The target was the outer-membrane lipoprotein carrier protein of a Gammaproteobacteria bacterium, possibly a single domain of it: MSAQDKKMKTNPLKNDRYHLWYILLALCQLIPIASANDTLKTFIERVDTYQAEFSQVVINPSGEVIERAKGRFLLARPGRFRWDYTLPYQQQIIADGEKIWFYDVDLEQVTVRTQRGVLSHSPAALLAGGQFVASDYTIEQSRDDKNDVFITLWPQYDDATFQSIALVFSADNLIEMAMVDNFDQKTVLTFTDIVENRPLSEEMFRFAVQPGIDVIGDNSGG

The starting design was a minibinder of 63 residues: SSSPSLAAALVAFFEEVLAERRREIDDDGGEDAEEKRRRLRPLPPPFGAVVALVLIFELQENS

Here is the predicted structure of the unmutated complex.
Amino acid sequence: MSAQDKKMKTNPLKNDRYHLWYILLALCQLIPIASANDTLKTFIERVDTYQAEFSQVVINPSGEVIERAKGRFLLARPGRFRWDYTLPYQQQIIADGEKIWFYDVDLEQVTVRTQRGVLSHSPAALLAGGQFVASDYTIEQSRDDKNDVFITLWPQYDDATFQSIALVFSADNLIEMAMVDNFDQKTVLTFTDIVENRPLSEEMFRFAVQPGIDVIGDNSGG
Amino acid sequence: SSSPSLAAALVAFFEEVLAERRREIDDDGGEDAEEKRRRLRPLPPPFGAVVALVLIFELQENS
Repeated sequence: MSAQDKKMKTNPLKNDRYHLWYILLALCQLIPIASANDTLKTFIERVDTYQAEFSQVVINPSGEVIERAKGRFLLARPGRFRWDYTLPYQQQIIADGEKIWFYDVDLEQVTVRTQRGVLSHSPAALLAGGQFVASDYTIEQSRDDKNDVFITLWPQYDDATFQSIALVFSADNLIEMAMVDNFDQKTVLTFTDIVENRPLSEEMFRFAVQPGIDVIGDNSGG
Repeated sequence: SSSPSLAAALVAFFEEVLAERRREIDDDGGEDAEEKRRRLRPLPPPFGAVVALVLIFELQENS
């Protein structure tokens, strides 16, 4: 009946357990921490395509939620992007590599511009329209006790259109982004159903004008 | 020649979308501006977060 009492009589292993604990701790201290400072860089370099569902909340300076939205986001390098709001309104923002489309489904109206055209008409965007480089930001990273990584970016240049961007990574997945604008309004995106690097067809990023859609702007090629 | 930043193009694009909607309202002086306003829907939620997300995917290291 007492097979378990034999285990208790052989307790010389308790002292060995304490020594093993110290050996494990020493081994952890000798293991180099690779890439803890490189979470954002590794993410950017790794991701060629990205898709997720999102929820969005907008929070005013008083801490009140003033807007909510839901949708889906797709991205494919280079320069292809699709952002579908589904609630409360159906709206699409599509960059196909040449043109940018903003489609309001209920209004049956689309605005279209070439990327080169919009940049040439906006001096501020032309100045910012080169490369975005990490040295133009103060970037801070921390890690919590669940190994989630928190990254905050502050622009170090005048005339930035936002005060900060905050990112949360869990198991190397980008699960949350928050942006604080220059009026202290905060927008929080939470991503779910994340898929990285699945091939996306170019059709996913094309806008096809259908009969009945009112087209506003420059739909001419390049 | 490759396109420059998509994030910058999105900023410029959204500024043009807003300006175009303002012009449509203002240019409707021969028609009922109130009817035009009833046709317009609220603009989408702040575009800043969309731009910010695209910017993150475009961020480059100094070399």

The site was a largely hydrophobic surface of target strands, bordered by helices and loops. The binder's first helix lay against target I100, F102 and V118, its second against target F73, W83 and M177, and its tail along target Q131 to S135. All structures and outcomes here are computed predictions, with no measured affinity behind them. Each candidate was made from the best design so far, the incumbent, and compared with it.

The first candidate combined A12L and F13Y, and it ranked far worse. In the binder's first helix, A12 had rested on target V118, while F13 had nestled among target I100, W101, F102, T111, V112, R113 and V118. The variant could not be placed reliably on the target. A larger side chain at 12 or an added hydroxyl at 13 may have overfilled the space.

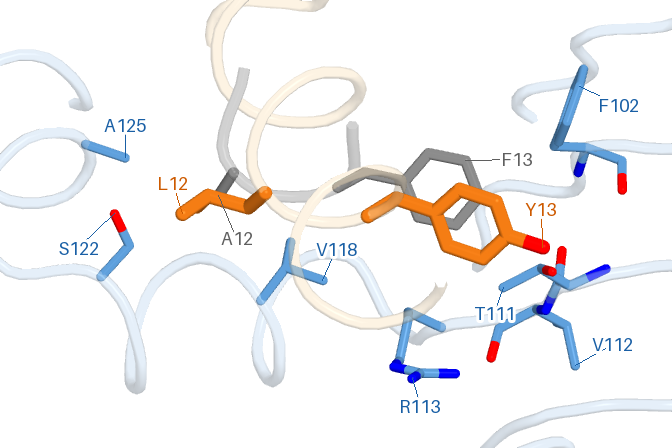
F13Y and A12L are laid onto the earlier pose near target F102, R113 and V118, with old side chains gray, new ones orange and target residues blue. The close-ups each come from a single predicted structure, whose polar contacts are dashed; the description keeps to bonds found in a majority of the models.

With L6F and A12M, predicted binding was greatly reduced. Binder L6, early in the first helix, had touched target G79, F81 and A95. Both edits added bulk at existing contacts, so crowding was plausible, but without a dependable model of the complex neither could be singled out.

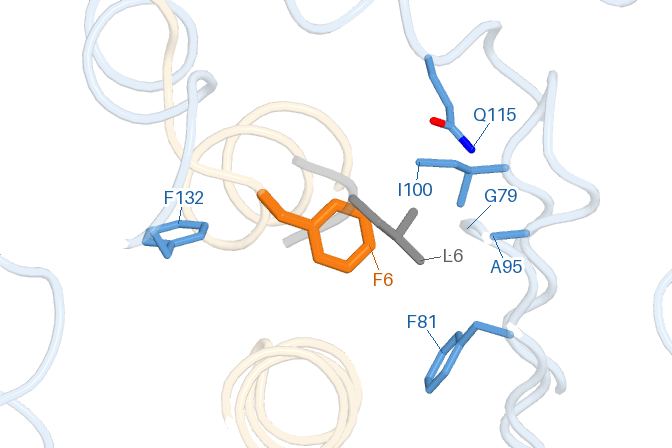
L6F is laid onto the earlier pose beside target G79, F81 and A95.

The pair V50W and A52W was far inferior by the score. In the second helix, binder V50 had sat against target F81 and W83, and binder A52 against target I165, M177 and M179. No trustworthy binding arrangement emerged. Tryptophan suits greasy surroundings only where there is room, which was probably lacking for one or both rings.

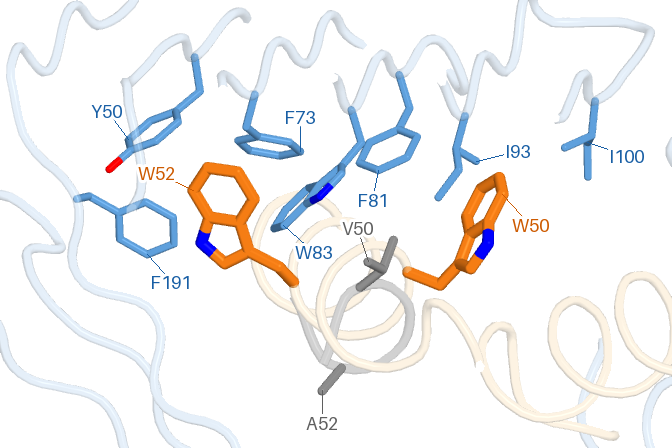
A52W and V50W are laid onto the earlier pose among target F73, F81 and W83.

P45H with Q60E left predicted binding essentially unchanged. In the second helix, histidine exchanged the proline's contact with target Y85 for contacts with target V58 and E67, including a hydrogen bond from its backbone to E67. In the tail, glutamate lost the glutamine's hydrogen bond to target Q131 but kept the backbone pairing with target F132 and A134. Gains and losses may have cancelled, and the starting design remained the incumbent.

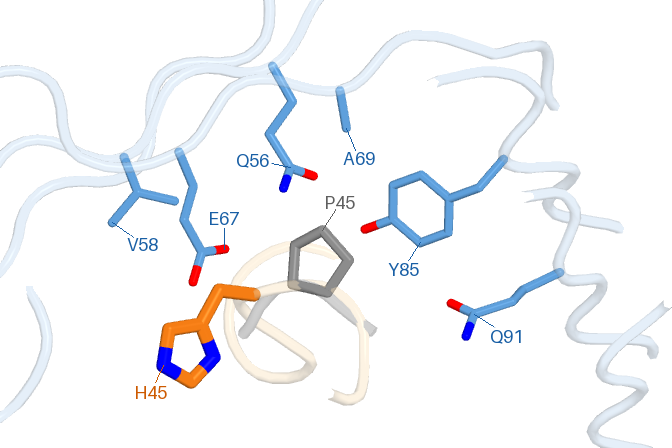
P45H is shown with target V58, E67 and Y85.

The candidate carrying P46K and Q60T ranked better. Binder P46 had touched target V58, whereas the lysine lay against target Y85 and hydrogen-bonded to target Q91, a good use of a long chain with a polar tip. Binder T60 gave up the bond to target Q131, kept the backbone pairing and added a hydrogen bond to the backbone of target F132. Either new bond could have helped, and both edits were carried forward in the new incumbent.

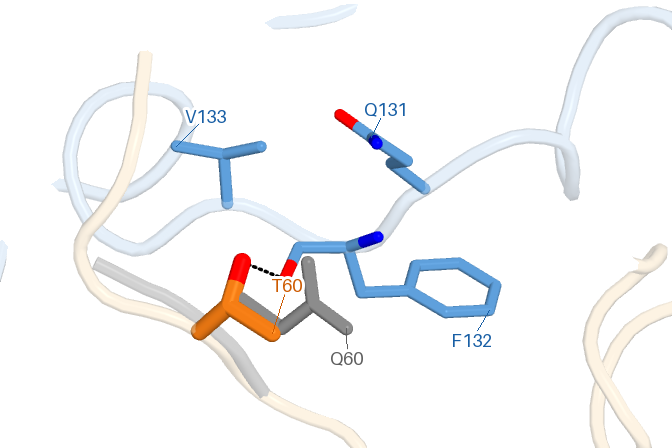
Q60T is shown beside target Q131, F132 and V133.

L55A and E61D made no real difference to the ranking and were not kept. Shortening binder L55 in the second helix removed its contact with target F162 but preserved that with target F132. In the tail, aspartate maintained the salt bridge to target K41 and no longer lay close to the like charge of target E45. Relief of that repulsion may have offset the lost packing.

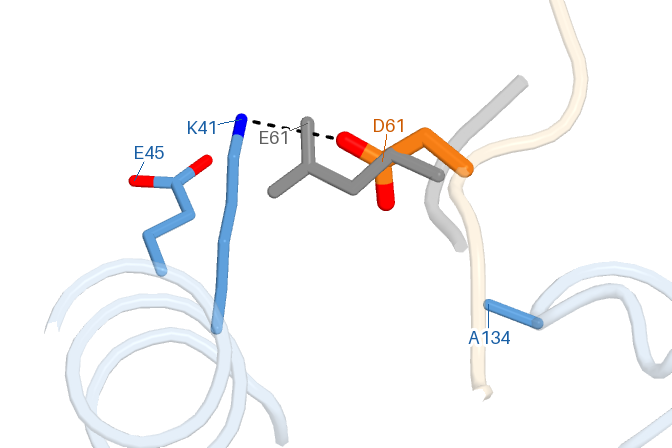
E61D is shown with target K41 and E45.

F13W together with E58R ranked far worse. The first edit enlarged the binder ring lying against target I100 and F102, and the second reversed a charge that had only grazed target F132. The prediction gave no reliable complex. Position 13 seemed the likelier cause, given its extensive contacts.

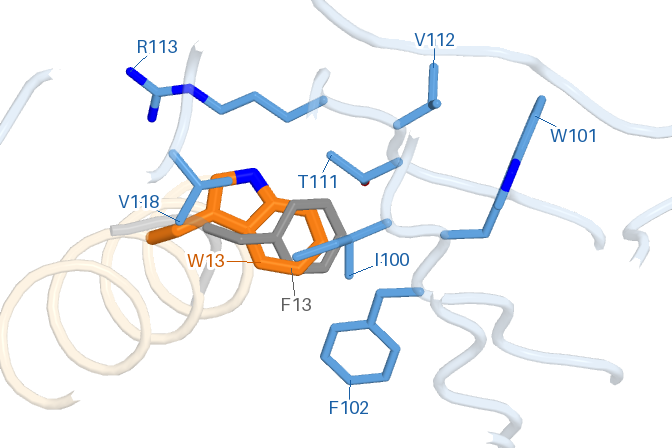
F13W is shown among target I100, W101, F102 and R113.

When F13W was paired with E24L, predicted binding was again sharply reduced. This time the contacts could be read: the tryptophan still met target I100, F102 and R113, but had lost target W101, T111, V112 and V118. Binder E24, further along the helix, had only brushed target Q109, and the leucine found no lasting partner. The larger ring apparently could not settle as phenylalanine had.

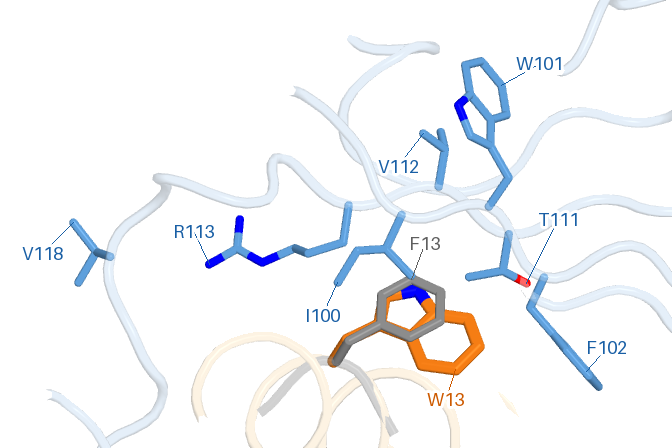
F13W is shown with target I100, F102, T111 and V112.

S3Q and N62M ranked about level with the incumbent, which stayed in place. Neither residue at binder position 3 held a consistent contact. In the tail, binder N62 had scarcely reached target V133, while methionine lay against target L40, K41 and A134. The neighbouring binder E61, however, lost its salt bridge to target K41, perhaps cancelling the added packing.

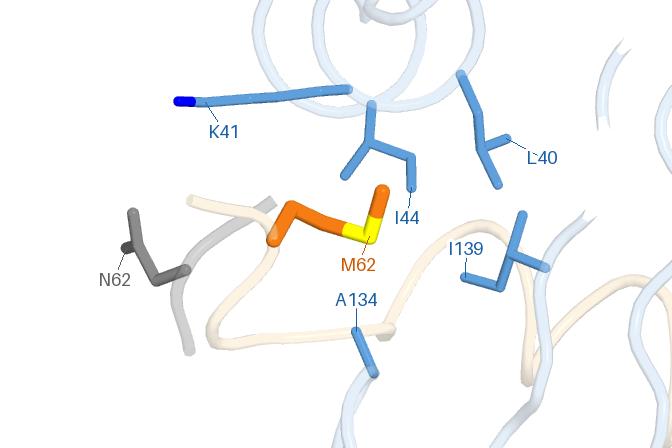
N62M is shown near target L40, K41 and A134, with the old binder laid onto the new pose.

Predicted binding was also about the same with P4Y and E16S, and neither was adopted. In the opening loop, tyrosine kept the proline's contact with target L119 and added packing and a hydrogen bond with target R116. In the first helix, serine replaced the glutamate's salt bridge to target R113 with a hydrogen bond. These positions seemed tolerant, although opposing effects could not be excluded.

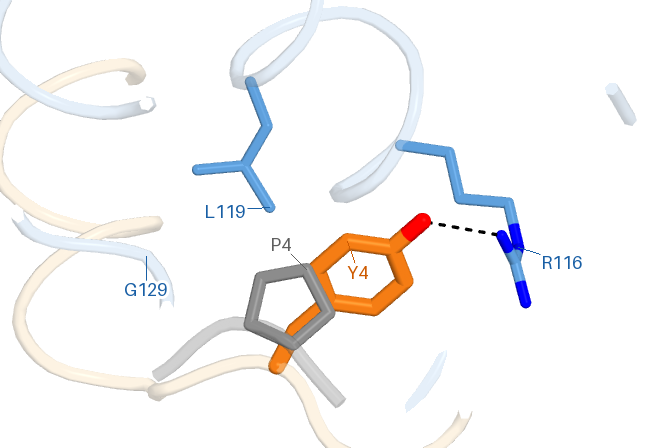
P4Y is shown beside target R116 and L119.

The combination of L6F and I56L was much inferior by the score. Phenylalanine retained the contacts with target G79, F81 and A95 and also reached target Q115. In the second helix, binder I56 had fitted against target L153, I165 and L167; leucine kept only L167 of these and met target L40. Binder E61 also lost its salt bridge. The shifted branching at 56 may have spoiled the fit, but L6F had now appeared in two poor candidates and was also suspect.

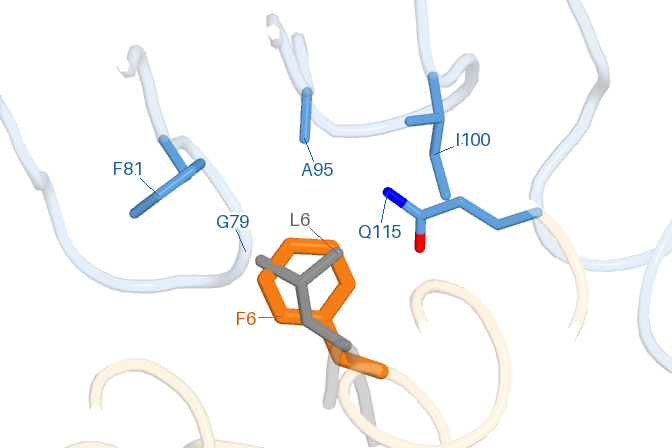
L6F is shown with target G79, F81, A95 and Q115.

V11L with F13Q ranked far below the incumbent, and no credible pose was found. Binder V11 had made no regular contact with the target, which pointed to position 13. A flexible, polar amide would be a poor substitute for a ring lying against target I100 and F102. Taken with the tyrosine and tryptophan results, this suggested that both shape and hydrophobicity mattered there.

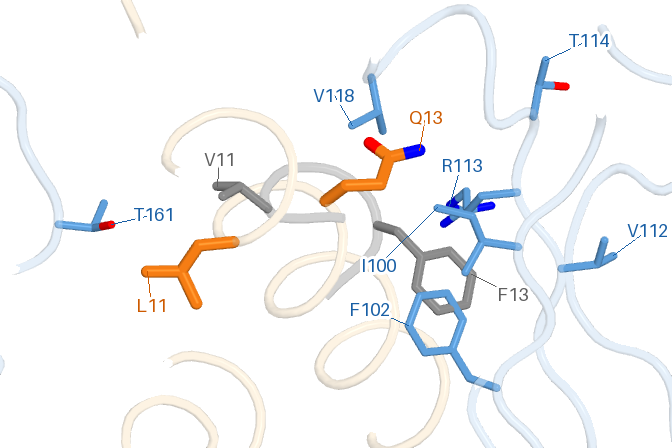
F13Q and V11L are shown near target I100, F102 and V118.

A52S and F57Q cut predicted binding severely. Binder F57, at the end of the second helix, had lain among target F43, V47, Y50 and L75, with a backbone hydrogen bond to target R77. Binder A52 had faced target I165, M177 and M179. The variant's position was too uncertain to interpret, but both edits put polar groups into greasy surroundings, where shedding water is likely to be costly.

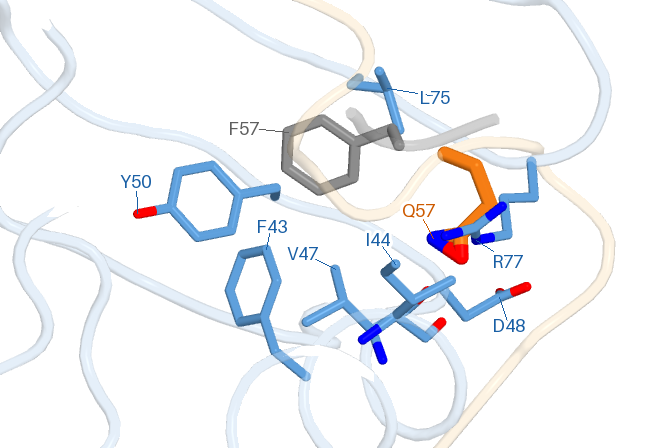
F57Q is laid onto the earlier pose among target F43, V47, Y50 and L75.

For A49S and L53I, both in the second helix, the ranking hardly moved and the incumbent stood. Serine kept the alanine's contact with target T187, reached target L189 and hydrogen-bonded to target Q56. Isoleucine met the same target residues as leucine had, F73, W83, M177 and F191, suggesting that this pocket accepted either shape. The contacts did not explain why the added hydrogen bond brought no gain.

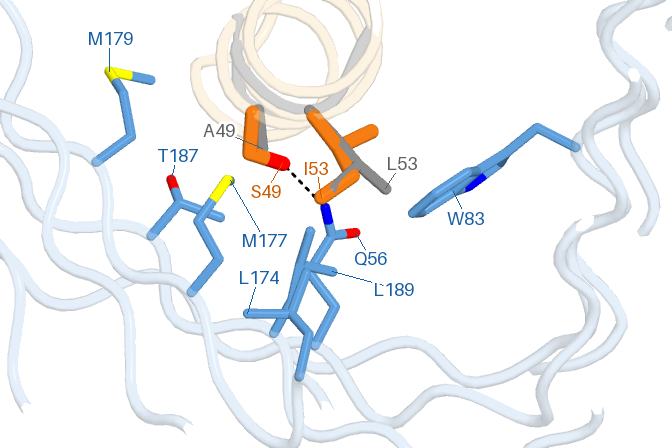
L53I and A49S are shown with target Q56, W83, M177 and T187.

L53M with F57Y ranked worse. Methionine kept the leucine's partners and extended to target Y50, L75 and L174. Tyrosine formed hydrogen bonds to the backbone of target D48 and R77, but lost the packing against target F43, V47 and Y50. The hydroxyl may have drawn the ring out of its hydrophobic pocket, or the methionine may have displaced it.

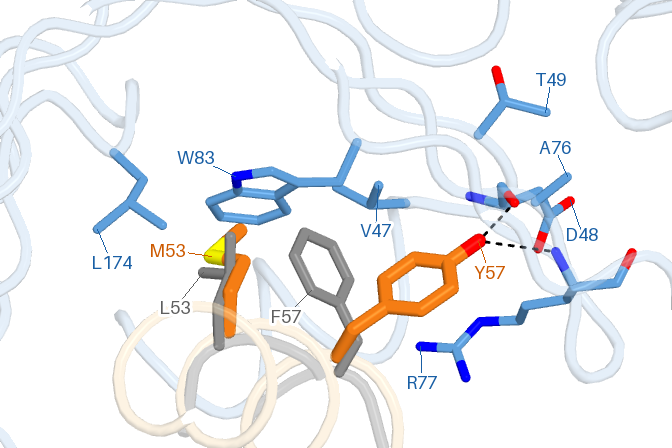
F57Y and L53M are shown near target V47, D48, R77 and W83.

P42R and G48A, both in the second helix, improved predicted binding and were kept. In the incumbent, binder P42 had no stable target contact. Arginine lay against target E67 and Y89, forming a salt bridge with the former and a hydrogen bond with the latter, and binder R39 gained a salt bridge to target D104. Position 48 only skimmed target M179 before and after. The new charge pairs offered the clearest explanation, though alanine may also have steadied the helix.

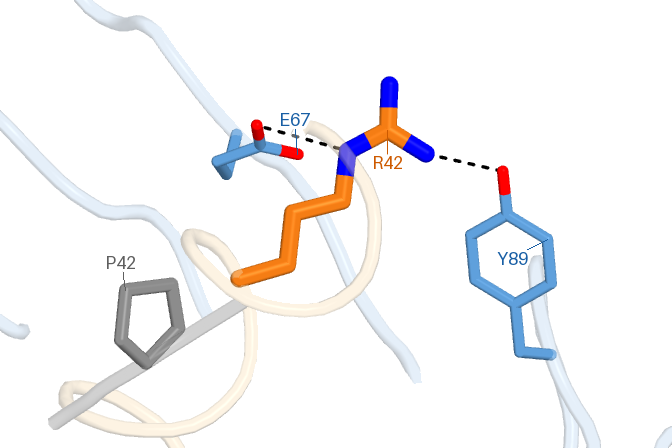
P42R is shown with target E67 and Y89, with the old binder laid onto the new pose.

That candidate was the best overall. It carried P42R, P46K, G48A and Q60T, and ranked far better than the starting design, with a confidently predicted interface: SSSPSLAAALVAFFEEVLAERRREIDDDGGEDAEEKRRRLRRLPPKFAAVVALVLIFELTENS

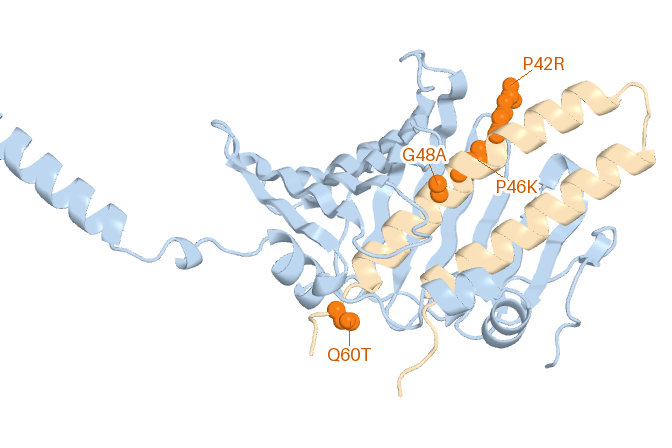
The whole final complex shows the target in pale blue, the binder in pale orange and the side chains that differ from the start as orange spheres.

Because the edits came in pairs, the lessons for single positions remained inferences. The predictions favored a closely fitted hydrophobic core, with binder F13 against target I100 and F102, binder F57 against target F43, V47 and Y50, and leucine or isoleucine at binder position 53 against target F73 and W83. They also favored retaining binder L6, A12, V50, A52 and I56. Candidates that added bulk or polarity at these positions, or reshaped I56, ranked lower, so such changes were the ones to avoid.

The predicted gains came around this core. They favored long, basic side chains at binder positions 42 and 46, reaching target E67, Y89 and Q91, along with alanine at 48 and a threonine at 60 that could hydrogen-bond to the backbone of target F132 while preserving the tail's backbone pairing.